# Tuning a minibinder against a Pseudomonas phage tail assembly chaperone

The target, a phage tail assembly chaperone or possibly one domain of it: MAKISILQNPTFKADVEIPRVGDKPVKVQFVFNYLDRDKLADFTDAGLSSSKEVRELLDKDPTVREVTAKILDHQIDQLQTIIASWGFEEELNESNLRALVGSAASVPEAILIAYHGAYKAAREGN

The starting binder, 63 residues long: MKGLTPEERARRRAILLQALRYQRLQLRMVEFLEDVMGDPDGRLRRAREEIKAEIREIEEELS

In silico complex, binder last:
């Protein structure tokens, strides 16, 4: 007899159009972590804290490198929270994620937008 | 950007454009979360307004 649990599925899938320099985007499957309401709130608070850090850095006469590094660090933290696995041939780890995110500013945008669209679809039962 | 050399001005502009793109993405994320979760305690509305204010400041400096 099947038991009915209160637990949600821990992950959901989505295809992400990953930008390629001078070429068509490549579709890559990602498996994303489902974040319940508490974890979404934590994720949001972390994003707001990160936004404030970038805002404050702008007033401290930063170099271009310093601003780029701060933004990359924050985006990698965001993506590490939501990505469970990915369809690239490389292993999912911080070094490879940093290489991916650093390859183009549009990459983290594509991933985060796909996450939210797929999250909404997953909540509604597909 | 007043009082800056052309090279310093170009550097500042590059910095501001990076920050602007980043803050616009953060704004979209807050808006997506608002759509998904709602905003029963006003936290996401306040976050959205703070990010919008930063975007306006960056845009004003770029203009």

The site was mostly helical, running from the target's Leu58 and Val64, past Ser51 and Ile71, to Leu40, His116 and Lys120. The binder's first helix made most of the contacts, and its second lay near the target's Leu48 and Arg55.

All structures and binding outcomes here came from computation, and none was measured. Each design changed the reference, the best binder up to that point. Changes always refer to the binder, and three-letter names refer to the target unless marked otherwise.

## 1. Positions 21, 33 and 43

The first design changed arginine 21 to alanine, leucine 33 to proline and arginine 43 to aspartate. The arginines had formed salt bridges with the target's Glu109 and Asp45, respectively, and the leucine had rested on Leu40 and Thr44.

Affinity probably stayed level with the reference, which was kept. Proline retained the leucine's contacts while both bridges vanished, suggesting that neither was essential.

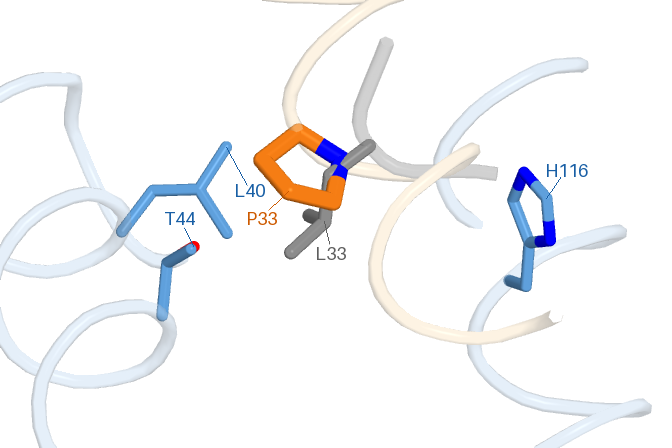
Leucine 33 to proline near Leu40, Thr44 and His116, with the old side chain gray, the new one orange and target residues blue. Throughout, dashed lines are the polar contacts of just the one model drawn; the text counts only contacts that most of the models share.

## 2. Positions 25 and 29

Next came leucine 25 to phenylalanine and methionine 29 to glutamate. Both old residues had touched the target's Leu112, with the leucine also meeting Glu109 and the methionine His116.

Our model estimated that the pair boosted binding, and this design became the reference. Phenylalanine additionally reached Ile113, and glutamate hydrogen-bonded to His116. Broader hydrophobic cover, the new polar bond or both may have helped.

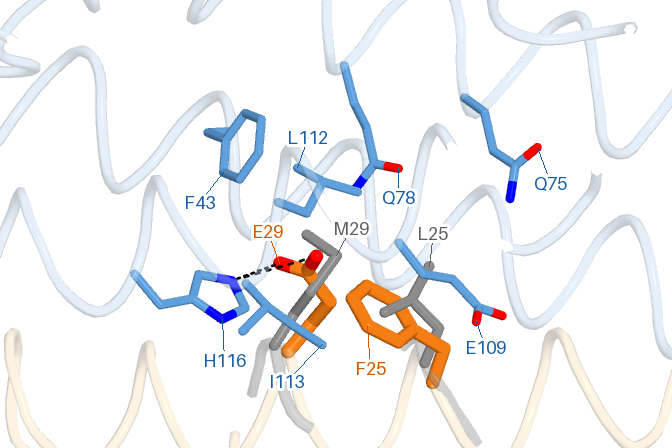
Leucine 25 to phenylalanine and methionine 29 to glutamate, near Glu109, Leu112, Ile113 and His116.

## 3. Positions 23, 25 and 37

This design combined glutamine 23 to lysine, phenylalanine 25 to leucine and methionine 37 to phenylalanine. These residues had, in turn, hydrogen-bonded to Ser51, covered Glu109, Leu112 and Ile113, and touched Leu40 and Ala41.

The variant was predicted to be a worse binder than the reference. Lysine preserved the Ser51 bonds and the new phenylalanine met Arg37 and Leu40. Leucine fell short of Ile113 and the binder's Glu29 lost its His116 bond, possibly explaining the decline.

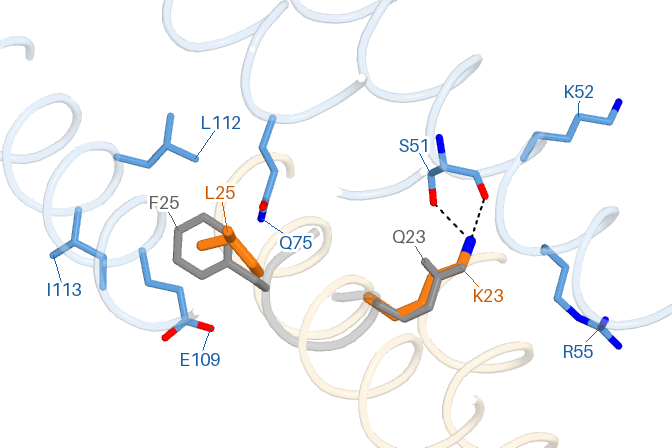
Phenylalanine 25 to leucine and glutamine 23 to lysine, near Ser51, Leu112 and Ile113.

## 4. Positions 21, 29 and 58

The changes were arginine 21 to isoleucine, glutamate 29 to threonine and isoleucine 58 to methionine. The old side chains had engaged the target's Ala105 and Glu109, His116, and Leu58, respectively.

Affinity probably sank below the reference. The new isoleucine kept only Ala105, threonine shifted to Phe43, and methionine found no lasting partner. Hydrogen bonds elsewhere also broke, so the cost may have been shared.

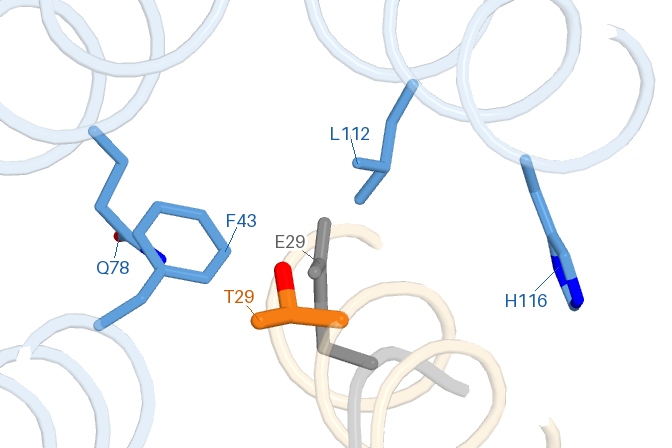
Glutamate 29 to threonine near Phe43 and His116.

## 5. Positions 25 and 32

Here phenylalanine 25 to leucine accompanied phenylalanine 32 to serine. The first ring had covered Glu109, Leu112 and Ile113, the second His116, Tyr119 and Lys120.

Our model estimated that the changes diminished binding. Leucine lost Leu112 and serine reached only His116. The smaller side chains probably left this face of the target less well covered.

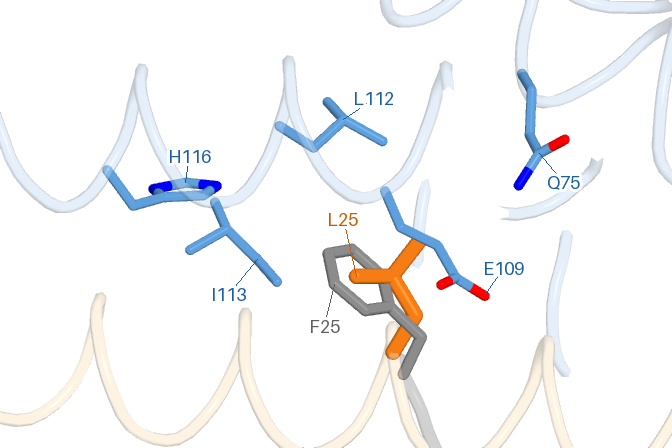
Phenylalanine 25 to leucine near Glu109, Leu112 and Ile113.

## 6. Positions 16, 22 and 25

This design made three changes: leucine 16 to histidine, tyrosine 22 to tryptophan and phenylalanine 25 to leucine. The leucine had grazed Leu58, the tyrosine had met Val54 and Ile71 while hydrogen-bonding to Ser50, and the phenylalanine had covered Glu109, Leu112 and Ile113.

The variant was expected to bind less well than the reference. Histidine remained peripheral and tryptophan added His74 and Gln75. Leucine again missed Ile113, a loss that tryptophan's wider reach may not have offset.

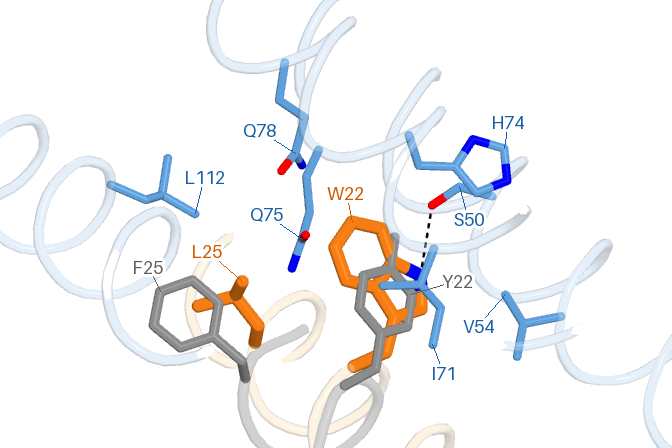
Tyrosine 22 to tryptophan and phenylalanine 25 to leucine, near Ser50, Ile71, His74 and Leu112.

## 7. Positions 12 and 32

Arginine 12 to tyrosine was paired with phenylalanine 32 to methionine. The arginine had hydrogen-bonded to the backbone of Leu58, and the ring had lain against His116, Tyr119 and Lys120.

Predicted affinity fell far below the reference. Tyrosine made no stable contact, and methionine held only His116. A flexible chain may have been a poor substitute for the flat ring, though both changes removed contacts.

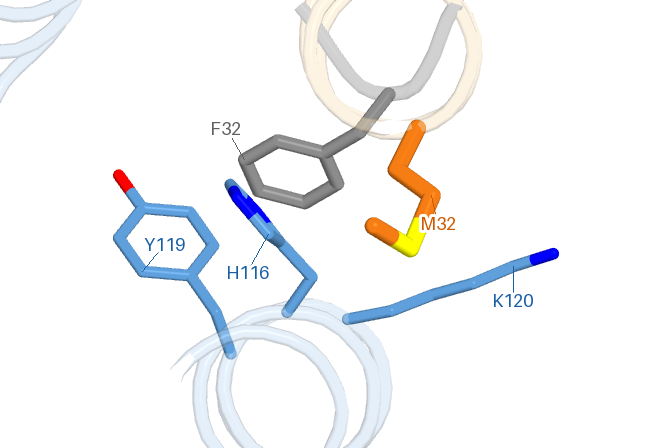
Phenylalanine 32 to methionine near His116, Tyr119 and Lys120.

## 8. Positions 16, 21 and 36

The next changes were leucine 16 to glycine, arginine 21 to tryptophan and valine 36 to threonine. Leucine had brushed Leu58, arginine had engaged Ala105 and Glu109, and valine had touched Tyr119 and Lys120, its backbone bonding to Arg123.

Our model estimated weaker binding. Glycine lost contact, tryptophan met Ala105 and Ser106, and threonine only skimmed the target. A polar group at 36 may have packed poorly, and glycine can destabilize a helix.

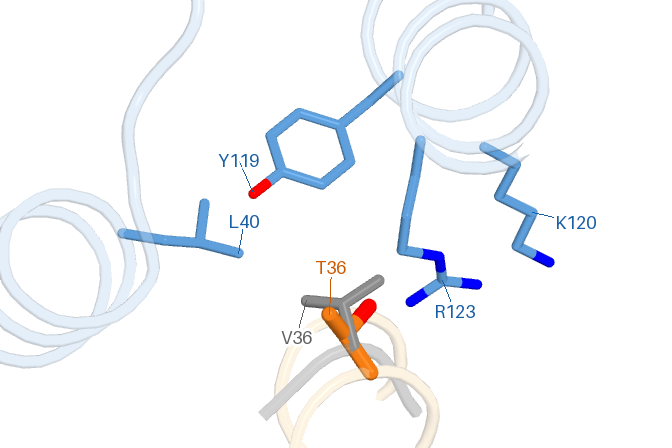
Valine 36 to threonine near Leu40, Tyr119, Lys120 and Arg123.

## 9. Positions 14 and 51

This design changed alanine 14 to proline and isoleucine 51 to proline. The originals had only grazed the target's Val64 and Ser51, respectively.

The variant was a worse predicted binder than the reference. The prolines settled against Val64 and Leu48, but the binder's Val36, Met37 and Ala47 lost contacts. Proline lacks the backbone hydrogen that helices use for bonding, so it may have strained them.

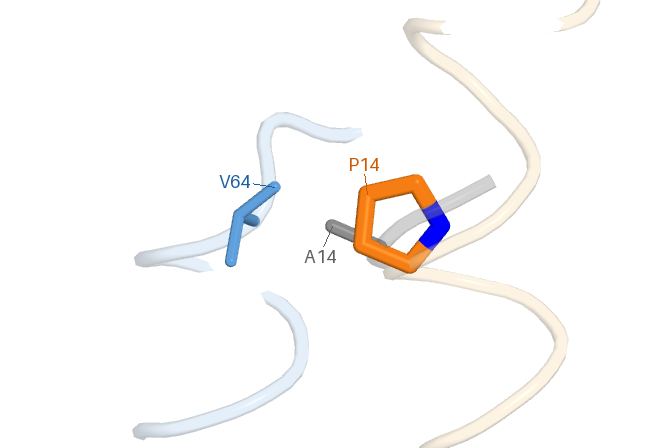
Alanine 14 to proline near Val64.

## 10. Positions 18, 26 and 43

Glutamine 18 to aspartate came with glutamine 26 to isoleucine and arginine 43 to lysine. The glutamines had hydrogen-bonded to Thr68 and the Gly47 backbone, respectively, and arginine had paired with Asp45.

Affinity probably remained about level, and the reference stood. Aspartate kept the Thr68 bond, isoleucine nestled against Gly47, Leu48 and Ser51, and lysine lost the salt bridge. Gains and losses may have balanced.

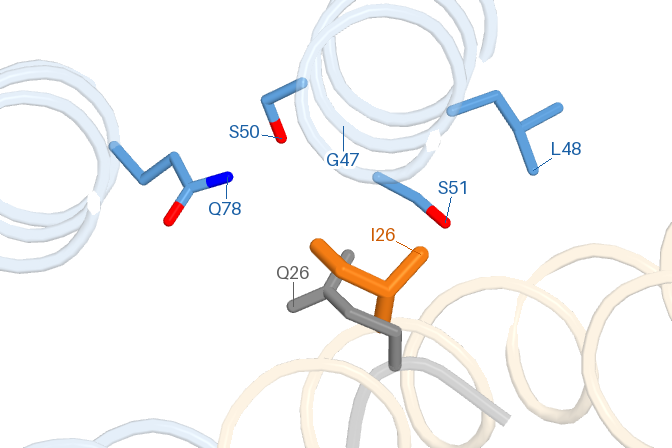
Glutamine 26 to isoleucine near Gly47, Leu48 and Ser51.

## 11. Positions 25 and 37

Phenylalanine 25 to threonine was combined with methionine 37 to tryptophan. The ring had covered Glu109, Leu112 and Ile113, and methionine had touched Leu40 and Ala41.

Our model estimated little change in binding, so neither was kept. Threonine scarcely reached the target, while tryptophan lay against the target's Arg37 and Arg123 and hydrogen-bonded to Tyr119. Tryptophan may have compensated, but the ring at 25 was apparently not indispensable.

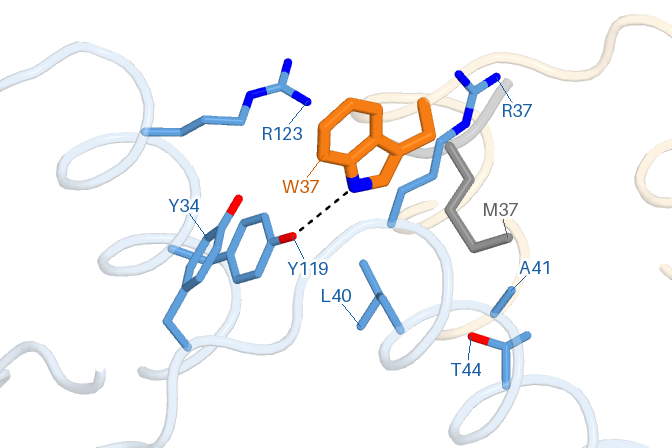
Methionine 37 to tryptophan near Arg37, Leu40, Tyr119 and Arg123.

## 12. Positions 21 and 32

This design changed arginine 21 to tyrosine and phenylalanine 32 to tyrosine. Arginine had engaged Ala105 and Glu109, and phenylalanine His116, Tyr119 and Lys120.

The variant was predicted to be a much worse binder than the reference. The binder's Tyr21 hydrogen-bonded to Glu109 and the Ala105 backbone, but its Tyr32 retained only His116. Even an added hydroxyl may have spoiled the fit at 32.

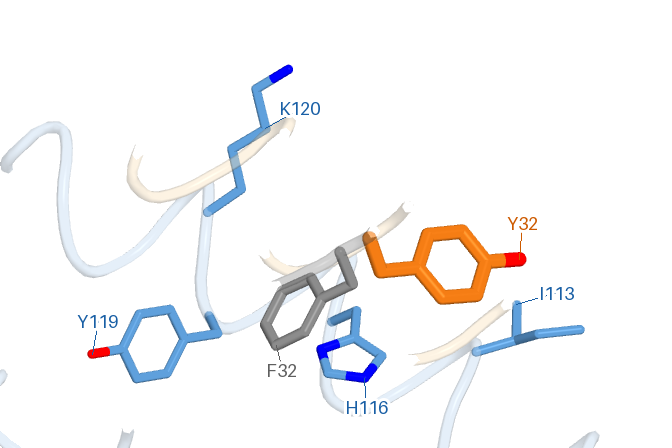
Phenylalanine 32 to tyrosine near His116, Tyr119 and Lys120.

## 13. Positions 12 and 14

Arginine 12 to methionine accompanied alanine 14 to glutamate. Arginine had bonded to the Leu58 backbone, and alanine had brushed Val64.

Affinity probably matched the reference, which was retained. Methionine had no steady partner, while glutamate leaned on Val64. The lost bond therefore seemed dispensable or replaceable, and perhaps insufficient to explain design 7.

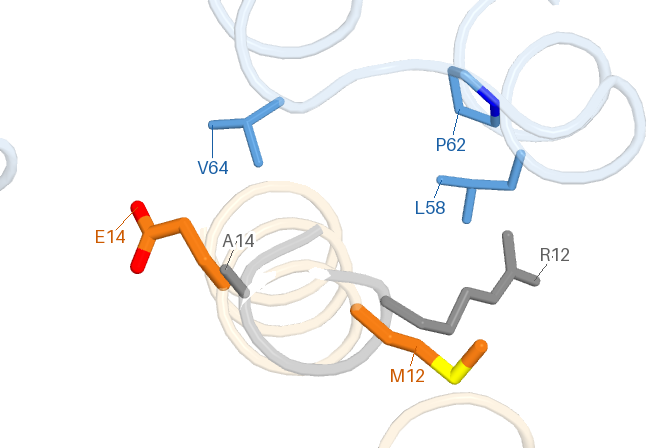
Arginine 12 to methionine and alanine 14 to glutamate, near Leu58, Pro62 and Val64.

## 14. Positions 22, 26 and 35

The changes were tyrosine 22 to phenylalanine, glutamine 26 to lysine and aspartate 35 to glutamate. Tyrosine had bonded to Ser50 and touched Val54 and Ile71, glutamine had bonded to the Gly47 backbone, and aspartate had paired with Lys120.

Our model estimated stronger binding, and all three entered the new reference. Phenylalanine fitted among Ser50, Val54, Ile71 and His74. Lysine stretched along Gly47 and Ser51 to hydrogen-bond with His74, and glutamate added packing to the Lys120 salt bridge. Closer packing plausibly helped, though no change was tested alone. The binder's Glu29 now bonded to Gln78 instead of His116.

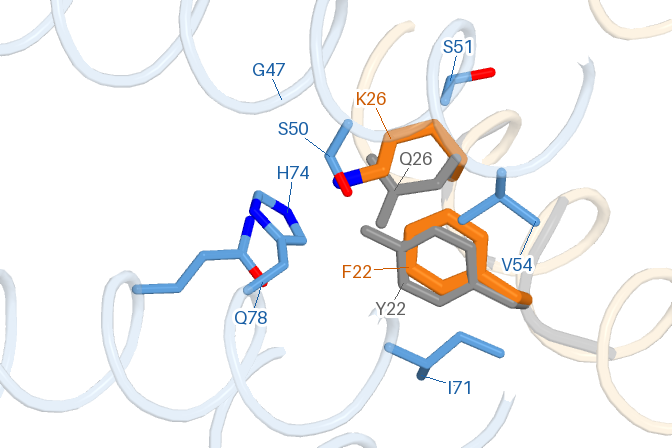
Tyrosine 22 to phenylalanine and glutamine 26 to lysine, near Gly47, Ser51, Val54, Ile71 and His74.

## 15. Positions 16 and 26

This design paired leucine 16 to valine with lysine 26 to glutamate. Leucine had grazed Leu58, and lysine had run past Gly47 and Ser51 to His74.

The variant was expected to bind far less well than the reference. Valine lost contact, and glutamate kept the His74 bond without the packing. The reversed charge or valine's poorer fit in helices may have contributed.

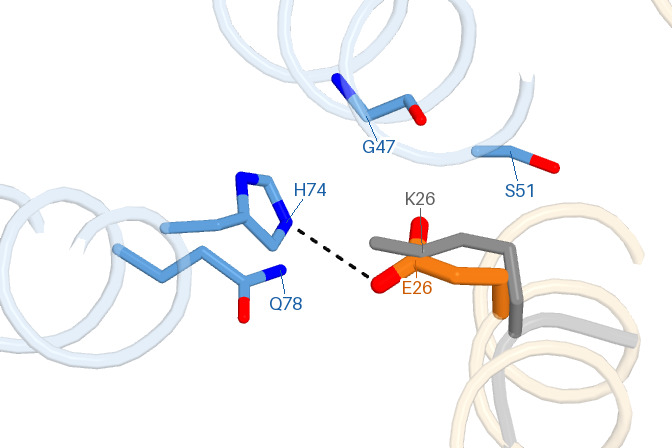
Lysine 26 to glutamate near Gly47, Ser51 and His74.

## 16. Positions 32 and 35

Phenylalanine 32 to arginine came with glutamate 35 to glutamine. Both old residues had touched Lys120, the glutamate through a salt bridge, and the ring had also covered His116 and Tyr119.

Affinity probably dropped below the reference. Arginine engaged Glu109, Ile113 and His116, while the binder's Arg21 lost its Glu109 bridge. Neutral glutamine hardly met Lys120. Leaving Tyr119 and Lys120 less covered was a likely cost.

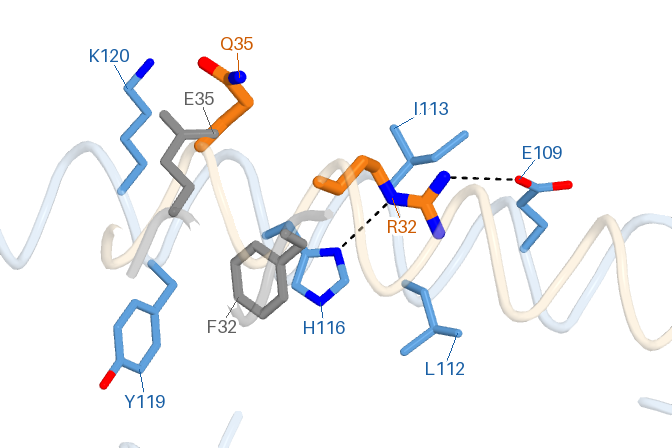
Phenylalanine 32 to arginine and glutamate 35 to glutamine, near Glu109, His116, Tyr119 and Lys120.

## 17. Positions 12 and 29

Here the changes were arginine 12 to lysine and glutamate 29 to proline. These residues had hydrogen-bonded to the Leu58 backbone and Gln78, respectively.

Our model estimated greatly diminished binding. Lysine found no lasting partner, and proline touched Phe43, Leu112 and His116. The binder's Ile15, Gln18 and Ala19 lost contacts, so proline may have distorted the helix, although one had been tolerated at 33.

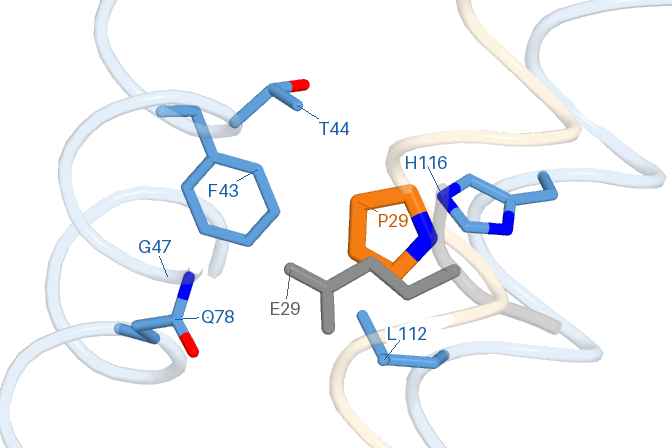
Glutamate 29 to proline near Phe43, Gln78, Leu112 and His116.

## 18. Positions 18, 50 and 54

This design combined glutamine 18 to aspartate, glutamate 50 to alanine and glutamate 54 to alanine. Glutamine had touched Val67 and bonded to Thr68. Both glutamates had met Arg55, the first only lightly.

The variant was predicted to bind about as well as the reference, which stayed. Aspartate lost the hydrogen bond, the alanines preserved the Arg55 contacts, and the binder's Glu57 gained a bridge to Arg55. These positions appeared tolerant.

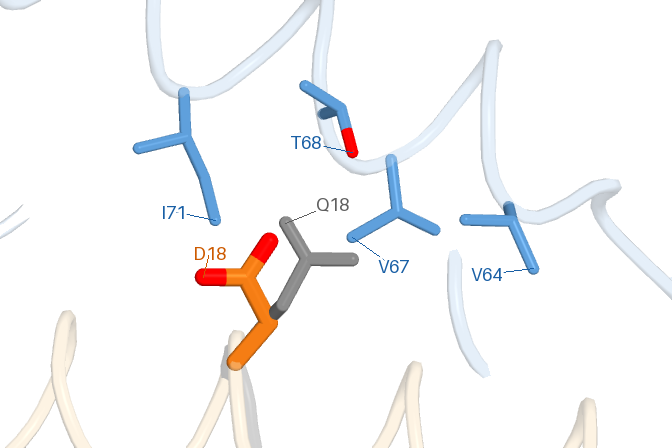
Glutamine 18 to aspartate near Val67, Thr68 and Ile71.

## What this target wants

The best binder was design 14, which also carried both changes from design 2: MKGLTPEERARRRAILLQALRFQRFKLREVEFLEEVMGDPDGRLRRAREEIKAEIREIEEELS

Its predicted binding was far better than that of the starting binder, and its interface was modelled with confidence.

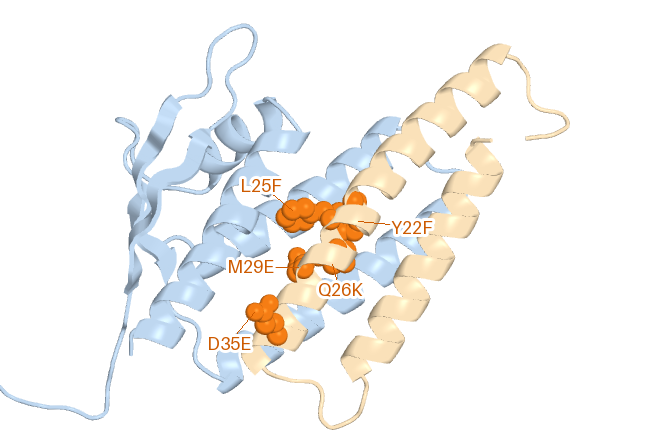
The final complex, with the target pale blue, the binder pale orange and side chains that differ from the start as orange spheres.

The predictions favored a long helix carrying phenylalanines at binder positions 22, 25 and 32, facing the target's Val54 and Ile71, Leu112 and Ile113, and His116 and Tyr119, respectively. Every design that replaced the ring at 32 fared worse, though always with other changes. The favored binder also placed lysine 26 toward His74, glutamate 29 toward Gln78, glutamate 35 toward Lys120 and nonpolar valine 36 against Tyr119. Its isoleucine 15 and alanine 19 covered Val64 and Leu58 but were never varied.

Binder positions 18, 43, 50 and 54 looked forgiving. The predictions argued against leucine at 25, glutamate at 26, replacing leucine 16 and most helical prolines, with the caution that each was tested only in combination.